# Nanobody variants against a Corynebacterium integrase

The target is a tyrosine-type recombinase/integrase from Corynebacterium.

Target sequence: MPDALIADALQAAPNDVRLAIEIMAVCGLRRAECACVHARDVEPVGKGWMLRVKGKGGHVRTVPCPARLARRISSAGAWLFPGDDHGHISPAWLGKRVTRYLPEGWTPHKLRHRFASVAYADGGRDLRAVQAALGHASIATTQIYVSTDDDAVARSVQAAWKIAI

Starting nanobody, numbered sequentially: QVQLQESGGGLVQPGGSLRLSCAASGFTISKYDMSWVRQAPGEGREWVSDIDPNDGDTYYADSVKGRFTIARDNVKNTLYLLMDSLKSDDTAVYYCAREKKEYAMSWDDMYWGQGTQVTVSS

Modelled complex:
């Protein structure tokens, strides 16, 4: 999905939907992970912030989090997206709300795909760094790419923090 | 060129009130997410409040909710922080801030003013 189309969606969306689109496109969270973001999941680290993500099978990872997203998550005081799924929004309902503001044929999954593509291409072409940021359990799932260290994870994620217009 | 100039700090007693101002130039404040950030002596920076350009929604740190109010005057291109029920823990240098880029990574990615000192003491 071209970044200009993401920028258009961000302008049209209400602030809560905008946050969901940004988290998936910029931080690489799955729809189900985004639905479960909680204020306690953000921690300051050095001069910046990290977001703790609970993935499939209960695996936990941390990803760098832009300052404004960290502030919005922290200020929620609870679940970022409240709802009836154990207190938070259901992943399916979050997906429907997001898809309403995306161009025809675009989905939350494609936002995460945009993250992976940009993180790889502009973040030093490091497959293991992209895999770590995405929370893939198997290296076979991401065999197209090459892996390296934790600094590479940070570089790849930060490369995806730009939505070019 | 982006410039931010804070003013209105001073010495107040606990329970007192103060209004901080931040005059902005080089950009239109209503088009950006504008922030107040404070730093107590020997401590890290602590975010205080934001005002969102899209719908004017305001956001507050838990430590100041119900006591502080962020506002802006688009004619004067000026951001305000109205502080009520001040406590000794509010003693800090207060900065207004704007992100240099859409997704700031850290405090180093902000435009900052010079800050204004607020001291709350009996």
């Amino acid at each position: 999905m071209p970044d200009a189309l993401i920028a258009d969606a961000l302008q049209a969306a209400p602030n809560d939907v905008r946050l969901a689109i940004e988290i998936m496109a910029v931080c690489g969270l799955r729809r189900a992970e985004c639905a479960c973001v909680h204020a306690r999941d953000v921690e300051p680290v050095g001069k910046g912030w990290m977001l703790r993500v609970k993935g499939k099978g209960g695996h936990v990872r941390t990803v760098p989090c832009p300052a404004r997203l960290a502030r919005r998550i922290s200020s929620a005081g609870a679940w970022l997206f409240p709802g009836d799924d154990h207190g938070h929004i259901s992943p399916a309902w979050l997906g429907k709300r997001v898809t309403r503001y995306l161009p025809e044929g675009w989905t939350p999954h494609k936002l995460r795909h945009r993250f992976a593509s940009v993180a790889y291409a502009d973040g030093g072409r490091d497959l293991r760094a992209v895999q770590a940021a995405l929370g893939h359990a198997s290296i076979a799932t991401t065999q197209i790419y090459v892996s390296t260290d934790d600094d590479a994870v940070a570089r790849s994620v930060q490369a995806a923090w730009k939505i070019a217009i | 060129q982006v410039q931010l100039q804070e003013s209105g700090g001073g010495l107040v007693q606990p329970g007192g009130s103060l209004r901080l101002s931040c005059a902005a130039s080089g950009f239109t404040i209503s088009k950006y997410d504008m922030s107040w950030v404070r730093q107590a002596p020997g401590e890290g920076r602590e975010w205080v409040s934001d005002i969102d350009p899209n719908d004017g929604d305001t956001y507050y740190a838990d430590s100041v909710k119900g006591r502080f109010t962020i506002a802006r005057d688009n004619v004067k291109n000026t951001l305000y922080l109205l502080m009520d029920s001040l406590k000794s823990d509010d003693t800090a240098v207060y900065y207004c801030a704007r992100e240099k880029k859409e997704y700031a990574m850290s405090w180093d990615d902000m435009y900052w003013g010079q800050g204004t000192q607020v001291t709350v003491s009996s």

Structures and binding changes alike are a computational model's predictions, not experimental observations.

## CDR3 and CDR1

The first step, Asp108Gln in the nanobody's CDR3, is strongly disfavored by the calculation relative to the starting parent sequence. Asp108 lies against target Lys47 and forms a salt bridge with it, whereas the variant has no reliable bound arrangement. Glutamine is both neutral and longer, and either difference could contribute.

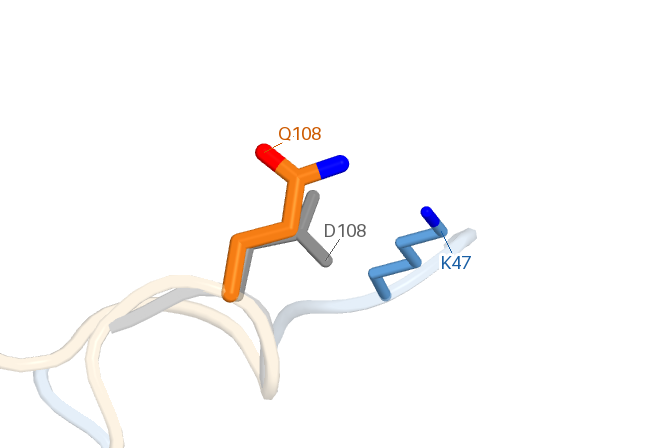
Asp108Gln near target Lys47, overlaid on the parent's pose, with the old side chain gray, the new one orange and target residues blue. These views use one predicted model apiece and draw its polar contacts as dashes; the text follows the consensus of the predictions, so the two can differ.

Tyr103Phe, also in CDR3, scores far below the parent sequence. The tyrosine hydrogen-bonds to target Glu22 and nestles among Glu22, Val26, Pro66, Trp161 and Ile163. With phenylalanine, the model cannot place the binder with confidence. Only the hydroxyl is removed, which suggests that its bond to Glu22 matters.

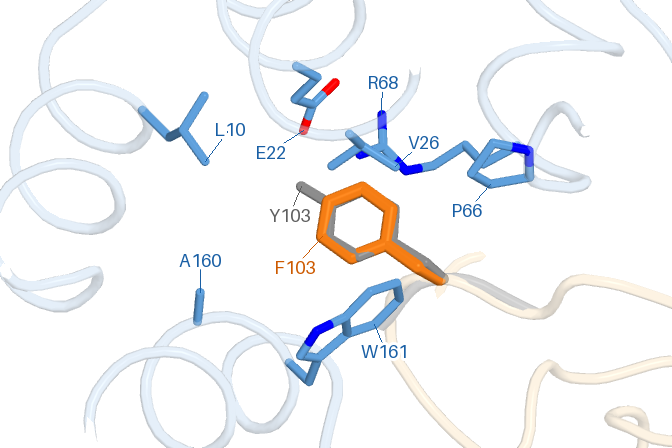
Tyr103Phe among target Glu22, Val26, Pro66 and Trp161.

In CDR1, Asp33Glu is heavily disfavored. Asp33 rests against target Arg68 and makes salt bridges with Arg71 and Arg72. Glutamate keeps the charge yet yields no dependable pose, so its extra methylene may fit poorly among these arginines.

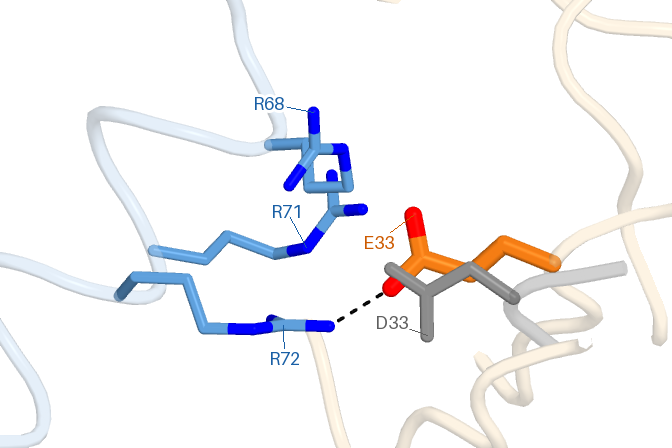
Asp33Glu beside target Arg68, Arg71 and Arg72.

The CDR3 substitution Ala104Tyr falls far below the parent sequence. Ala104 shares a backbone-to-backbone hydrogen bond with target Ala67, and the variant's placement is uncertain. Where main chains approach this closely, there may be no room for a large ring.

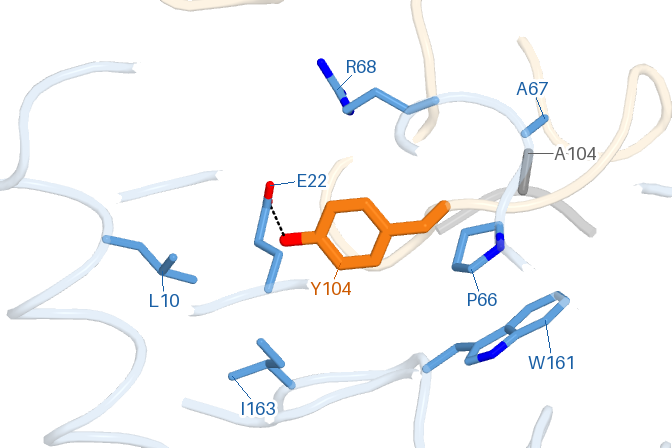
Ala104Tyr near target Pro66, Ala67, Arg68 and Trp161.

The calculation also strongly disfavors Trp107Tyr. This CDR3 tryptophan leans on target Trp49 while its backbone hydrogen-bonds to that of target Lys47. Tyrosine gives no convincing complex, perhaps because its smaller ring covers Trp49 less well.

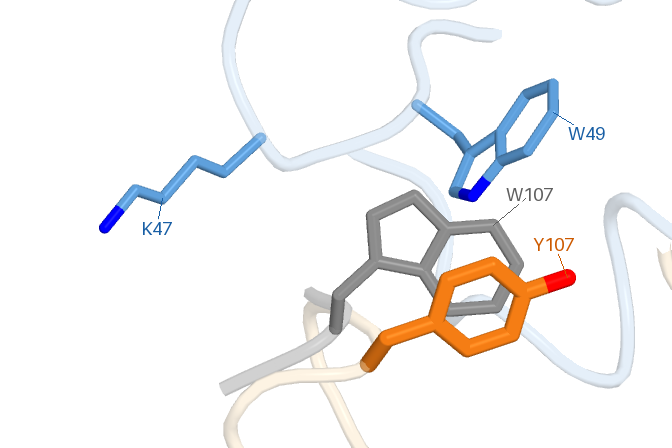
Trp107Tyr with target Lys47 and Trp49.

Back in CDR1, Asp33Gln scores far below the parent sequence. The aspartate's salt bridges to target Arg71 and Arg72 are unavailable to a neutral amide, and no trustworthy pose emerges. Since glutamate fares badly too, their shared length is a likelier cause than charge alone.

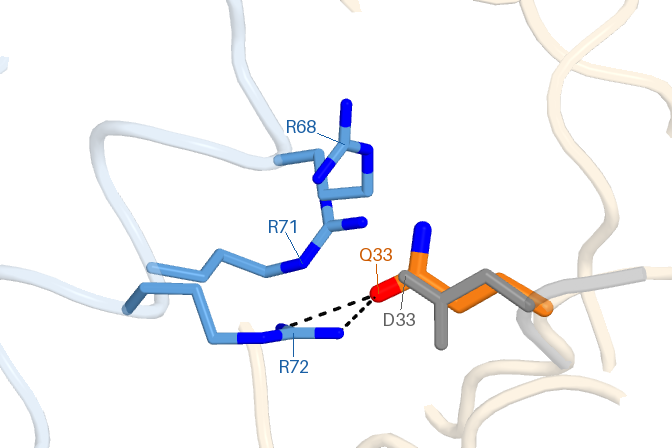
Asp33Gln beside target Arg68, Arg71 and Arg72.

Tyr103Leu is disfavored by a wide margin. Leucine offers neither the hydroxyl for target Glu22 nor the flat ring that fits against Val26, Pro66 and their neighbors, and the binding mode is unresolved. As with phenylalanine, hydrophobicity alone seems insufficient. The starting nanobody remains the parent sequence.

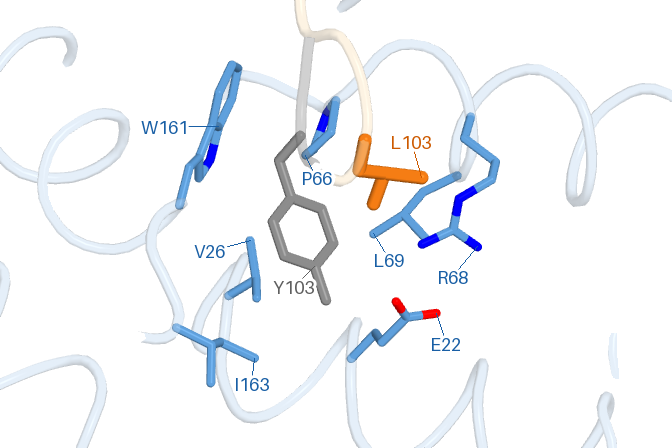
Tyr103Leu overlaid on the parent's pose, among target Glu22, Val26, Pro66, Trp161 and Ile163.

## CDR2 near target Asn15

Asp52Thr scores above the parent sequence and is carried forward. Asp52 hydrogen-bonds to target Asn15 and pairs with Arg72, while threonine simply rests against Asn15. Elsewhere, binder Asp33 gains salt bridges to target Arg18 and Arg68, and binder Pro53 meets Arg18. Binder Trp47 loses its packing with target Ser75, as does binder Asp50 with Arg71, and binder Asp55 loses its hydrogen bond to Asn15.

Giving up a salt bridge can thus be favorable. Threonine may ease the crowding of negative charges in CDR2, although so many contacts move that the cause is unclear.

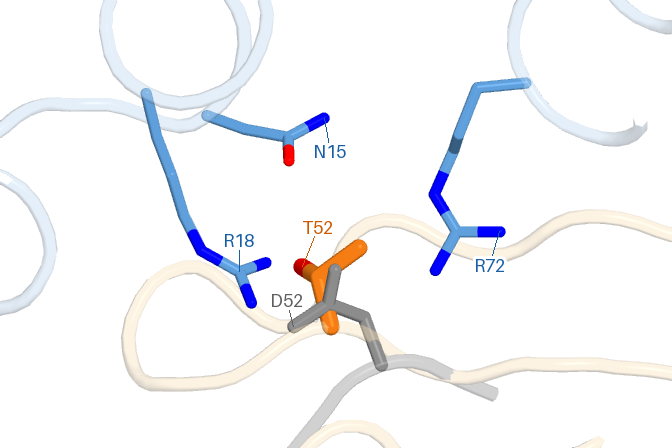
Asp52Thr with target Asn15, Arg18 and Arg72.

## The flanks of CDR3

Met110Phe is strongly favored by the calculation and joins Thr52 in the parent sequence. Methionine makes no persistent contact, but phenylalanine lies against target Ala67, plausibly because a rigid ring covers that small nonpolar side chain better than a flexible chain does.

Binder Trp47 and Asp50 regain their packing with target Ser75 and Arg71, respectively, and binder Lys65 hydrogen-bonds to the Ser75 backbone. Meanwhile, binder Asp33 and Pro53 let go of target Arg18, and Asp33 no longer packs against Arg68.

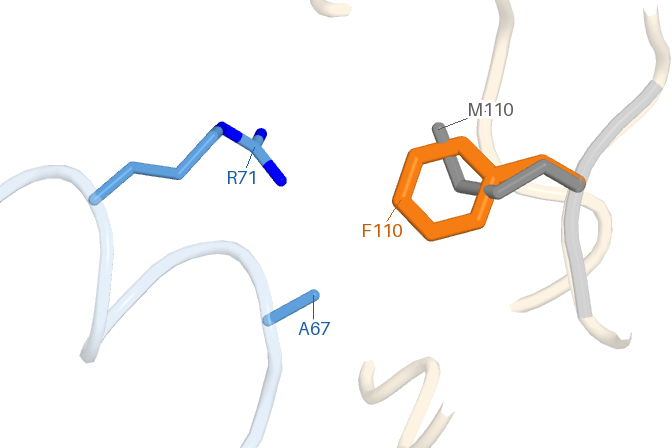
Met110Phe near target Ala67 and Arg71, with the earlier binder overlaid on the new pose.

Asp108Ala scores below this updated parent sequence. The salt bridge and packing with target Lys47 disappear, and a new hydrogen bond from the backbone of binder Tyr60 to target Ser75 does not make up the difference. Both alanine and glutamine point to a useful negative charge at 108. Alanine's penalty is milder, but it comes from a different parent.

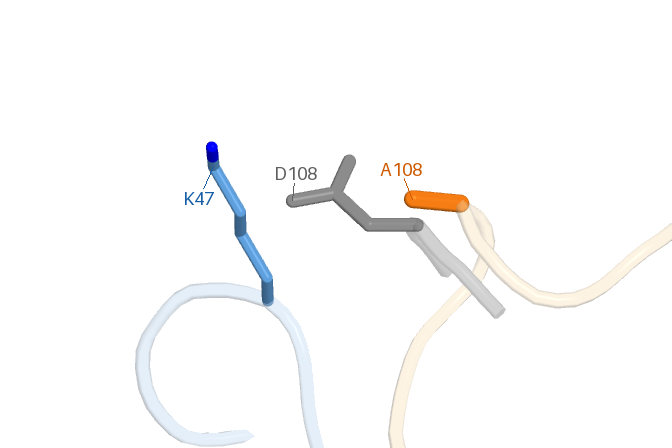
Asp108Ala beside target Lys47.

With Glu99Ile, the design drops far below the parent sequence. Glu99 forms a salt bridge with target Arg71, and the variant cannot be positioned reliably. A branched hydrocarbon probably makes a poor neighbor for that charged group.

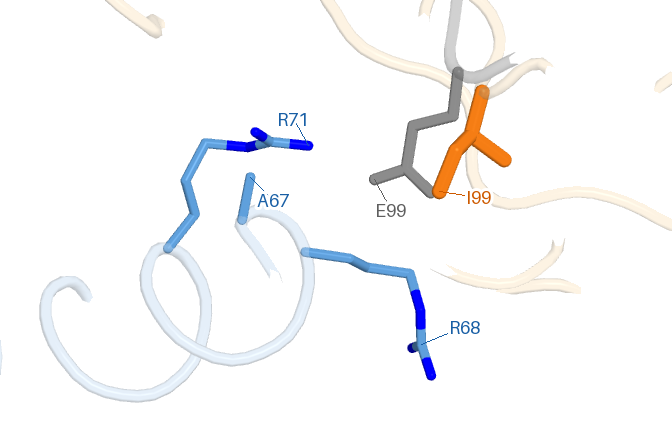
Glu99Ile near target Ala67, Arg68 and Arg71.

## Around target Ala67 to Ser75, and Asn15

The CDR2 substitution Tyr59Gln is strongly disfavored. Tyrosine lies against target Arg72; glutamine still touches it and adds a hydrogen bond to target Ser75. Binder Asp33 gains a salt bridge to Arg71, but packing is lost between binder Asp50 and Arg72, and between binder Met105 and target Cys65. An aromatic face may support the arginine in a way that an amide cannot.

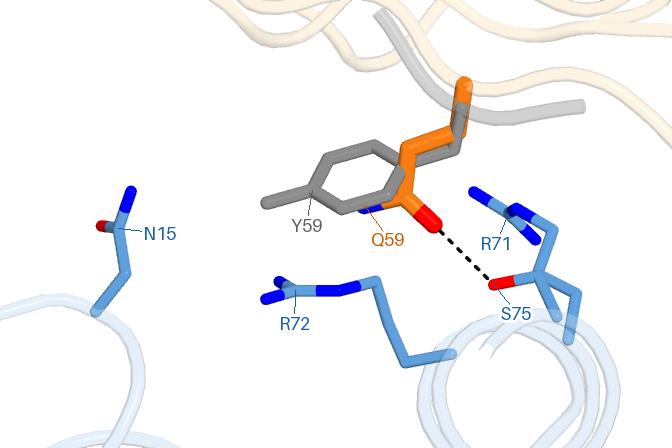
Tyr59Gln with target Asn15, Arg71, Arg72 and Ser75.

Nearby, Asp57Gln scores about level with the parent sequence and is not retained. Either side chain hydrogen-bonds to target Asn15, so the charge appears dispensable. Binder Tyr103 loses touch with target Ile163 at no evident cost.

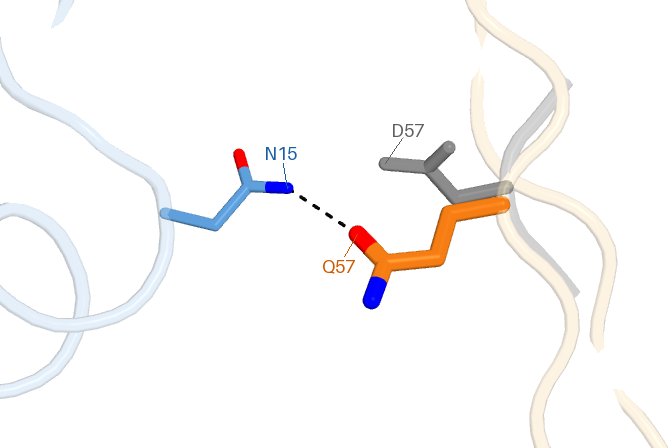
Asp57Gln beside target Asn15.

The calculation heavily disfavors Phe110Glu in CDR3. The contact with target Ala67 goes, glutamate finds no lasting partner, and the binder shifts. The contacts that binder Trp47, Asp50 and Lys65 gained with phenylalanine are lost, while Asp33 and Pro53 return to target Arg18. This reversal supports the idea that the ring helps seat the wider interface.

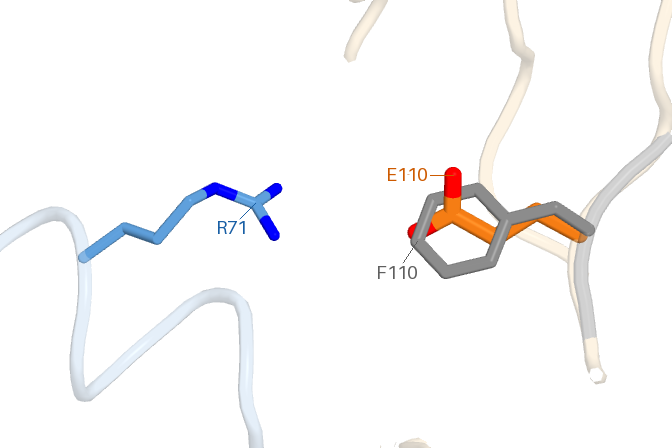
Phe110Glu near target Arg71, with the earlier binder overlaid on the new pose.

Asp33Asn in CDR1 is neither favored nor disfavored, and the parent sequence keeps aspartate. A hydrogen bond to target Arg72 replaces the salt bridge to it. Asparagine is close to aspartate in size, consistent with length mattering more than charge here. However, glutamate and glutamine are judged against the starting sequence, so the comparison is imperfect.

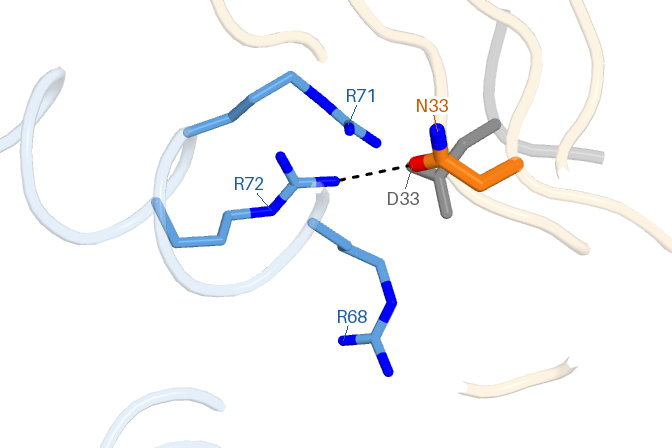
Asp33Asn beside target Arg68, Arg71 and Arg72.

Tyr59Ser in CDR2 scores far below the parent sequence. Serine hydrogen-bonds to target Arg72 instead of packing against it. Binder Asp33 again gains a salt bridge to Arg71 and binder Asp50 again loses its packing with Arg72, while binder Met105 leaves target Pro64. Both substitutions at 59 suggest that added polar contacts do not replace the ring.

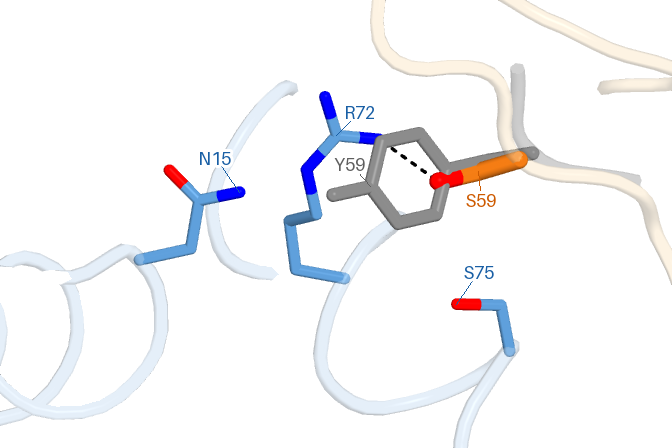
Tyr59Ser with target Asn15, Arg72 and Ser75.

## The whole interface

The best design carries Asp52Thr and Met110Phe. It scores far above the starting nanobody, and its interface is predicted with confidence.

Final sequence: QVQLQESGGGLVQPGGSLRLSCAASGFTISKYDMSWVRQAPGEGREWVSDITPNDGDTYYADSVKGRFTIARDNVKNTLYLLMDSLKSDDTAVYYCAREKKEYAMSWDDFYWGQGTQVTVSS

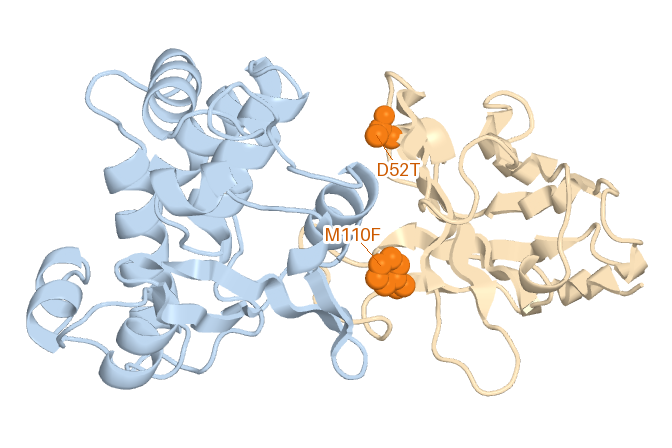
The final complex, with the target pale blue, the binder pale orange and the Asp52Thr and Met110Phe side chains as orange spheres.

The predictions favor a binder that meets this target's basic residues with well-placed acids: Glu99 for Arg71 and Asp108 for Lys47. Binder Asp50 pairs with Arg71 and Arg72, though no step tests it. Negative charge is not needed everywhere, since threonine is preferred at 52, glutamine is tolerated at 57, and a short aspartate or asparagine serves at 33.

They also favor specific aromatic side chains on the binder: Tyr59 against target Arg72, Trp107 against Trp49, Phe110 against Ala67, and Tyr103 among Val26, Pro66 and Ile163, with its hydroxyl on Glu22. Alanine suits position 104, where the two backbones meet.

On this computed evidence, the changes to avoid are lengthening residue 33, adding bulk at 104, removing the acid at 99 or 108, dropping the hydroxyl at 103, shrinking the ring at 107, and exchanging the rings at 59 or 110 for nonaromatic polar side chains.